# Mutating a minibinder against a Thiothrix DUF3368 protein

An arginine stood at the edge of the binding site on the target, a DUF3368 domain-containing protein from Thiothrix, offering both a charge and a flat face beside a patch of leucines. The binder was a 79-residue helical miniprotein. Nothing was tested at the bench: all structures and binding effects were computed.

Target sequence: MVKQAIVNSSPIIFLSKAGLMNLLKLAGDEVFVPDAVVQEINQRGANDVSVRAIAAAEWLQVVDVPTPDPLIQAWDLGKGETAVLTHALHYAGMFAVIDDGLGRKCAETFEIPLYGTLGLVLKAKRLGMIAEARPVLHQLRKYGMYLKDATLEQALALIGE

Starting binder: MKFDKKKVIELKTAFAKAAYKDEKERENVLSVIDKLGKSEEDNSEKIRNLYYLLQNLMVDEDDKKAQELLEKIRKILKQ

Predicted starting complex, target first:
């Protein structure tokens, strides 16, 4: 079975800033991005690293999610998260790649499997794609990713750092 | 959520088997779980984060046993 994932803005923004867009491929053999997410990122301007990263990532498949699922929409999430979770709800086994806490709770409710940016970095370290997760996670915090010290240290302990 | 001794044992068993191919990874996971089980604080958020991180680390394994263990952990978290 082909593993599939659909990704929101936040993982793209942070991974592109870290030069680690290819980590999205750890979430699936096919990686989708909703048109609403592409539009949100494009508003950052043509010189933005995440805008350029989407344009360069030929393996990202843009999908149109024109009709939000009413069950997802009731959570009053952002447009990107609503599109991601709507699509993932309708495709059994598809991973949602999201960082937002309310979006994660929504996915839990509907049993949608998850990746977050933190989890992708840990997996990359485990697979030997990056040498150390600690400096990458500190870099992501510098870029604005919300990551409590306790969460960071718990994550690093899992991989022996 | 506070873990009673029974839930701590169930969680440690599930996570240890999920990391069985790498002894160091197993020891790391067991150490994290043990610290959570000794805490008198509500660790619900930390345990949910642990589950998602381990799911991310293990999702590509073809081992049916690992998938069954992840499901058992998920059920513990939903109690």
């Amino acid at each position: 079975m082909v593993k599939q994932a659909i990704v929101n803005s936040s993982p793209i923004i942070f991974l592109s800033k870290a030069g680690l867009m290819n980590l999205l491929k750890l979430a699936g053999d096919e990686v989708f991005v909703p048109d609403a997410v592409v539009q949100e990122i494009n508003q950052r301007g043509a010189n933005d690293v995440s805008v350029r990263a989407i344009a360069a990532a030929e393996w990202l498949q843009v999908v149109d999610v024109p009709t939000p699922d009413p069950l997802i929409q009731a959570w009053d999430l952002g447009k990107g998260e609503t599109a991601v979770l709507t699509h993932a709800l309708h495709y059994a086994g598809m991973f949602a790649v999201i960082d937002d806490g309310l979006g994660r709770k929504c996915a839990e409710t509907f049993e949608i499997p998850l990746y977050g940016t933190l989890g992708l970095v840990l997996k990359a370290k485990r697979l030997g794609m990056i040498a150390e997760a600690r400096p990458v996670l500190h870099q992501l915090r510098k870029y604005g990713m919300y990551l409590k010290d306790a969460t960071l240290e718990q994550a690093l302990a899992l991989i022996g750092e | 959520m506070k873990f009673d001794k029974k839930k701590v044992i169930e969680l440690k068993t599930a996570f240890a088997k999920a990391a069985y191919k790498d002894e160091k990874e197993r020891e790391n996971v067991l150490s994290v779980i043990d610290k959570l089980g000794k805490s008198e604080e509500d660790n619900s958020e930390k345990i949910r984060n642990l589950y998602y991180l381990l799911q991310n680390l293990m999702v590509d394994e073809d081992d049916k046993k690992a998938q069954e263990l992840l499901e058992k952990i998920r059920k513990i978290l939903k109690q």

That arginine, target R126, initially formed salt bridges with binder E25 and E61, while the binder's third helix lay across target L118, L122 and L158. Each mutant was made from, and compared with, the best design so far, called the baseline.

## M58F

Binder M58, at the end of helix 3, had no consistent contact with the target. Phenylalanine there was predicted to stabilize the complex, and the mutant became the baseline. The ring rested against target R126, probably because an aromatic face suits arginine's flat, charged group.

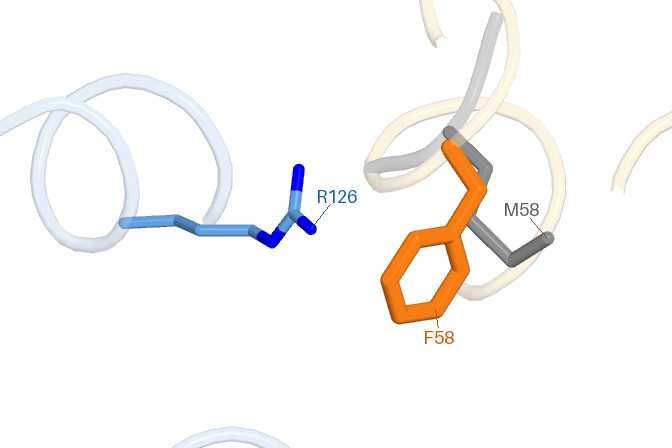
M58F beside target R126, with the old side chain gray, the new one orange and the target's residues blue. The close-ups each come from a single predicted structure, whose polar contacts are dashed; the text counts only contacts that most of the models share.

## N56D

In helix 3, binder N56 hydrogen-bonded to the backbone of target L114, lay against Y115 and G119, and bonded through its own backbone to target K123. Aspartate was far inferior by the score and was discarded. It kept the packing but traded both bonds for one to target G116's backbone. Elsewhere, binder R48 met target K105, and binder R74 lost its salt bridge to target E111. Aspartate lacks asparagine's hydrogen-bond donor, and partly burying its charge was probably costly.

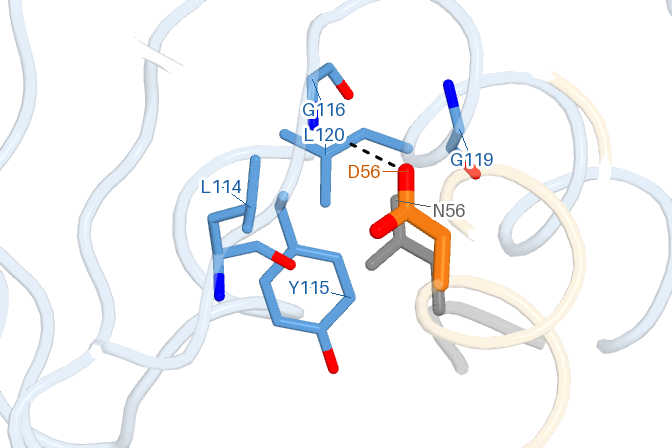
N56D among target L114, Y115, G116 and G119.

## L57Y

Binder L57, in helix 3, nestled against target L122, R126 and I159, its backbone bonding to R126. Tyrosine was predicted to destabilize the complex, so leucine stayed. The L122 contact and backbone bond disappeared, although binder N49 gained a bond to target T151. The ring may have been too bulky for this hollow.

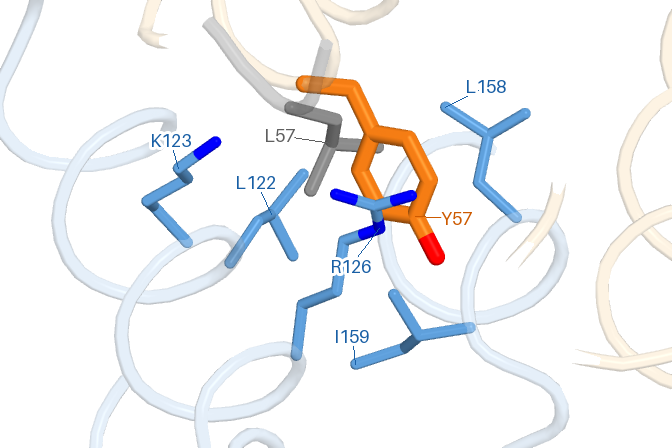
L57Y with target L122, R126 and I159.

## N49D

Binder N49, also in helix 3, only grazed target T151 and Q154. Aspartate left the score essentially unchanged and was not adopted. It stayed equally peripheral, which may explain why the charge was tolerated. Binder R74's salt bridge to target E111 vanished without evident cost.

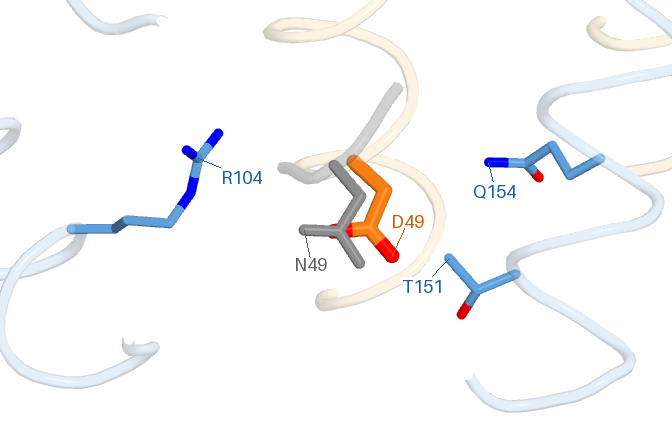
N49D near target R104, T151 and Q154.

## Y52N

The ring of binder Y52, midway along helix 3, leaned on target L114. With asparagine, the mutant was far inferior by the score and was dropped. No reliable bound arrangement emerged, so new contacts could not be read. Perhaps the short side chain could not reach L114.

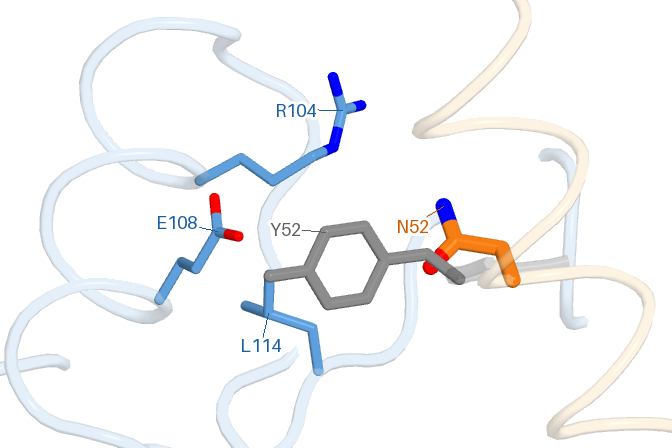
Y52N laid onto the baseline's pose, near target R104, E108 and L114.

## F58Q

Binder F58, lying against target R126, was changed to glutamine. The prediction was a greatly destabilized complex, and phenylalanine remained. The mutant could not be placed with confidence. Since methionine had been workable without a steady contact, the position may favor nonpolar side chains generally, with a ring adding something extra.

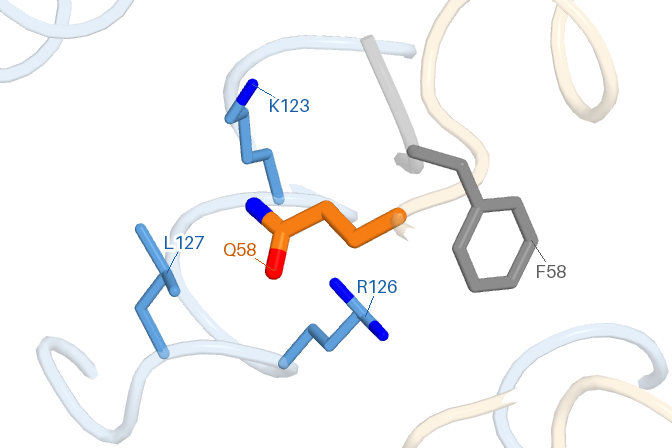
F58Q superimposed on the baseline's pose, beside target K123, R126 and L127.

## N56M

Methionine replaced binder N56, removing the amide that bonded to target L114's backbone. The mutant was inferior by the score and was set aside. It still touched target Y115 and G119 but made neither original hydrogen bond. Nearby, binder L53 and L57 lost packing against target L122 and R126 respectively, while binder N49 and L53 picked up target T151 and Q154. Both replacements at position 56 thus suggested that packing could not substitute for the amide.

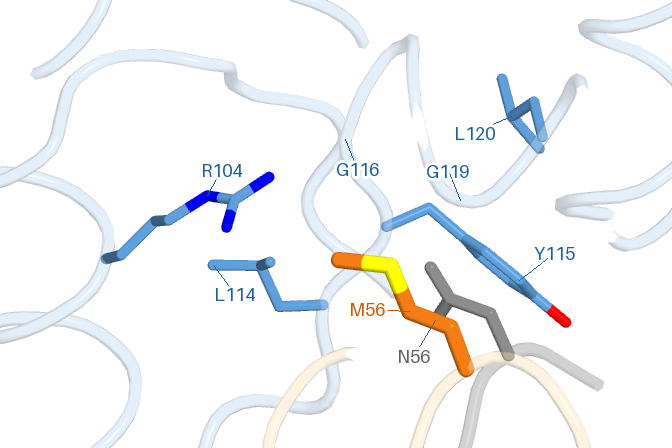
N56M among target L114, Y115, G116 and G119.

## K46L

Early in helix 3, binder K46 just brushed target Q154. Leucine was superior by the score and joined M58F in the baseline. It settled against target A150 and Q154, with its backbone bonding to Q154. Either the closer fit or the removal of a positive charge could have helped.

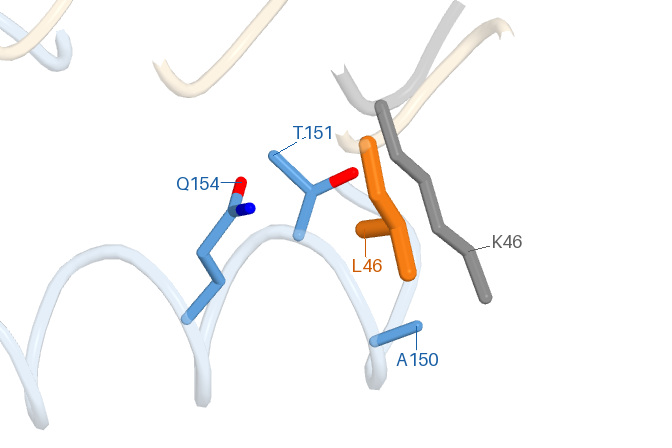
K46L with target A150, T151 and Q154.

## D60N

Binder D60, in the loop after helix 3, made only glancing contact with target K3 in this baseline. Asparagine was predicted to destabilize the complex severely and was rejected. It held no steady contact, but so small a change hardly explained the penalty. D60 had paired with target K3 and K123 in the starting design, so lost charge attraction was a plausible cause.

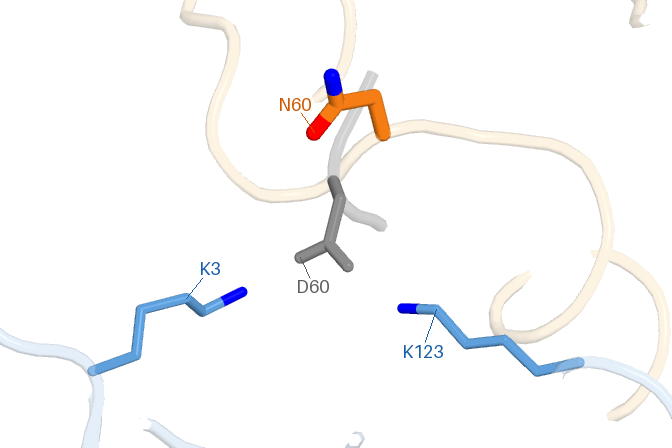
D60N near target K3 and K123.

## Y52E

Glutamate took the place of binder Y52 and its ring contact with target L114. By the score this mutant was inferior, and tyrosine was retained. Yet glutamate formed a salt bridge with target R104, touched L114 and Y115, and bonded to G116's backbone. These gains may not have repaid the cost of stripping water from a charge. Like Y52N, it pointed to a preference for a large, less polar side chain.

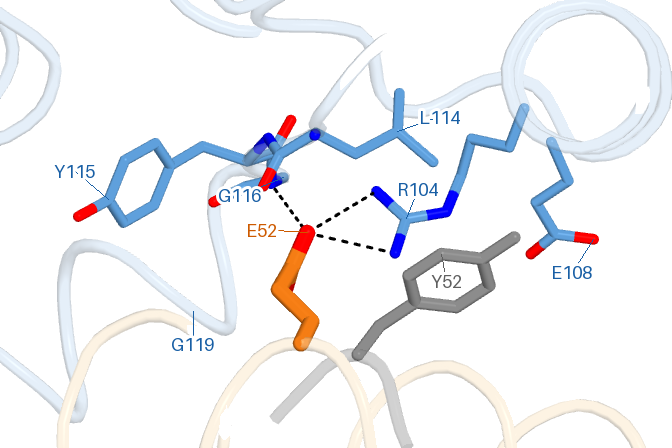
Y52E with target R104, L114, Y115 and G116.

## L57V

Binder L57, now contacting target L122, K123 and R126, was shortened to valine. A large destabilization of the complex was predicted, leaving the baseline as it was. There was no trustworthy pose to inspect. Valine reaches less far and suits helices less well; taken with tyrosine, it suggested that leucine's particular shape mattered.

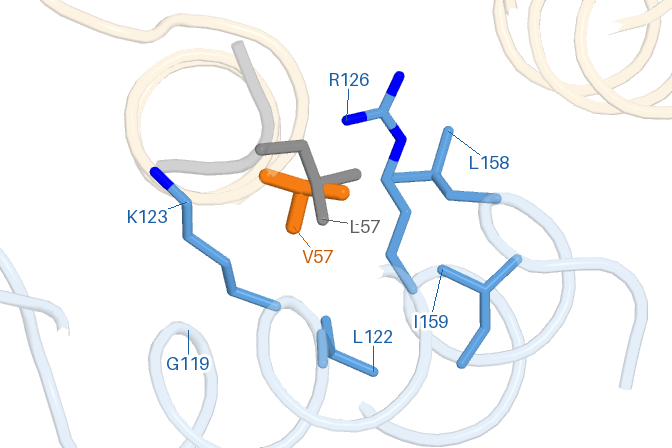
L57V laid onto the baseline's pose, among target L122, K123 and R126.

## K12L

Binder K12 sat in helix 1 without any lasting target contact. The leucine mutant was far superior by the score and became the baseline. Leucine made no steady contact either. Binder K78 gained packing against target E111, while binder K21 lost a bond to target R126's backbone. These shifts did not explain the gain; leucine may instead have steadied the binder's own fold.

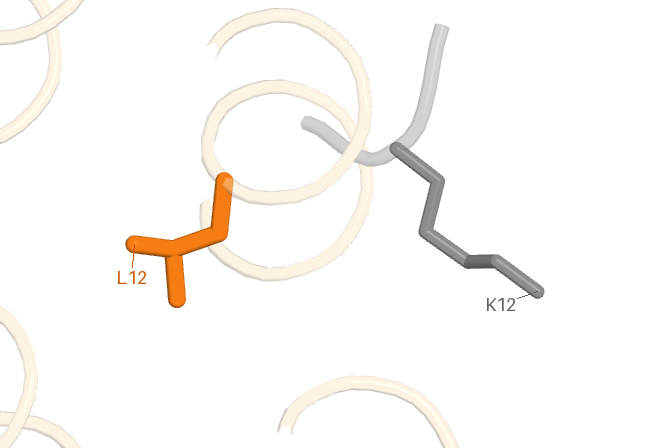
K12L with the old binder laid onto the new pose and no target residue close enough to draw.

## R74K

In helix 4, binder R74 formed a salt bridge with target E111. Lysine was predicted neither to stabilize nor to destabilize the complex appreciably, so arginine stayed. Lysine only skimmed E111, suggesting that the bridge contributed little.

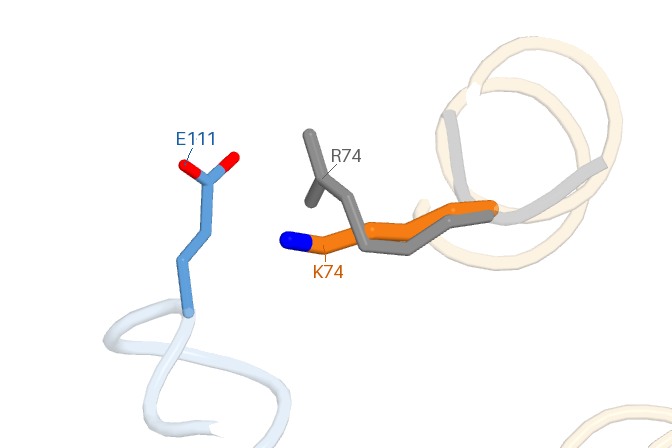
R74K beside target E111.

## R74Y

Tyrosine at binder position 74 removed the charge that paired with target E111. The mutant scored about level with the baseline, which was kept. Its ring lay against E111 and it bonded to target E108's backbone, so this position apparently accepted quite different chemistries.

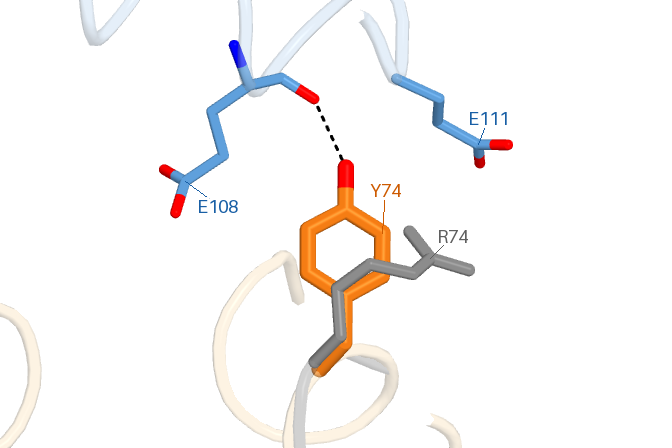
R74Y with target E108 and E111.

## E45K

Binder E45, in helix 3, scarcely reached target K148. Reversing its charge made little difference to predicted stability, and the mutation was not kept. The new lysine sat near K148, where water may have screened the repulsion.

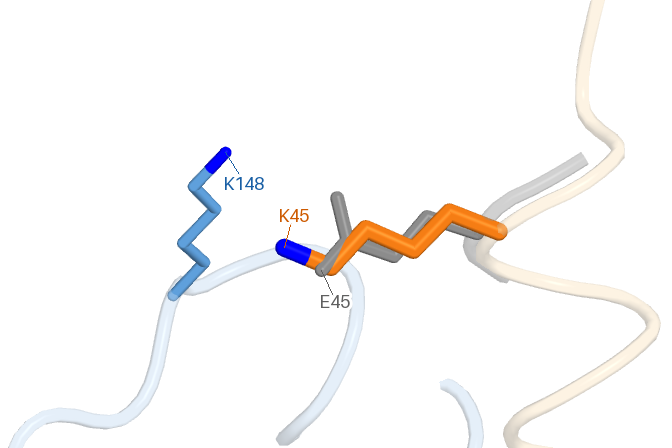
E45K near target K148.

## L46E

Binder L46 touched target A150 and bonded through its backbone to target Q154. Glutamate was comparable by the score, and leucine remained. It made only faint contact with Q154, while binder V32 gained target Q154 and binder L57 gained target L158 and I159. Those contacts may have compensated, or K46L may have helped mainly by removing lysine.

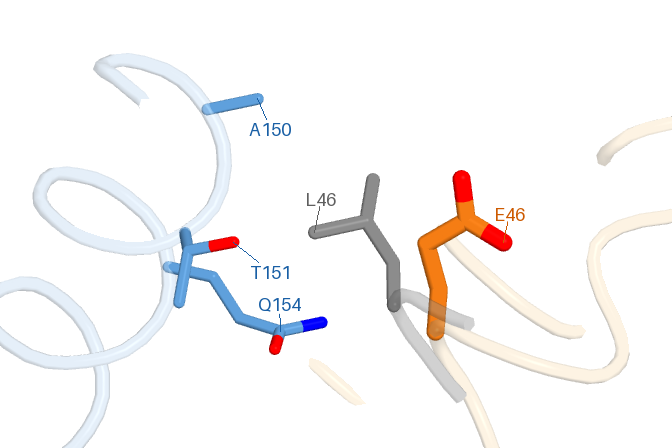
L46E with target A150, T151 and Q154.

## The final design and what the target favored

The best design was K12L/K46L/M58F, far superior to the start by the score and with a confidently predicted interface.

Final binder: MKFDKKKVIELLTAFAKAAYKDEKERENVLSVIDKLGKSEEDNSELIRNLYYLLQNLFVDEDDKKAQELLEKIRKILKQ

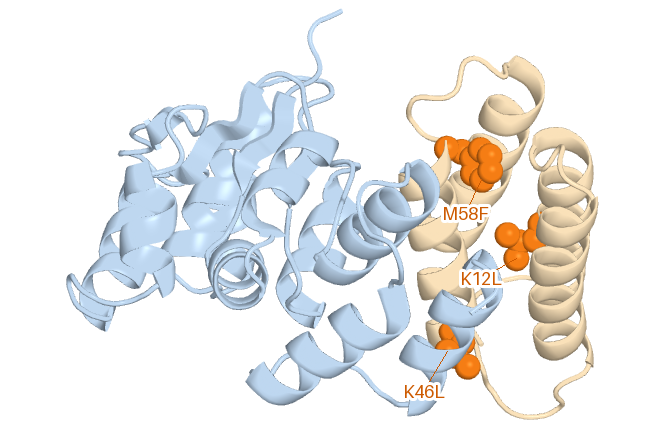
The final complex, with the target pale blue, the binder pale orange and the K12L/K46L/M58F side chains as orange spheres.

The predictions favored an interface carried by binder helix 3 and the following loop: tyrosine at 52 against target L114, asparagine at 56 bonding to that residue's backbone, leucine at 57 beside target L122, phenylalanine at 58 against target R126, and a negative charge at 60 near target K3 and K123. Binder V32, L50 and L53 covered the target's leucine patch, though they were never varied.

Leucine was preferred over lysine at binder position 12, away from the interface, and at 46, where glutamate also served. Binder positions 45, 49 and 74 tolerated the mutations tried. The changes to avoid, by these predictions, were replacing the rings at 52 or 58 with smaller polar groups, losing the amide at 56, resizing the leucine at 57, and neutralizing the aspartate at 60.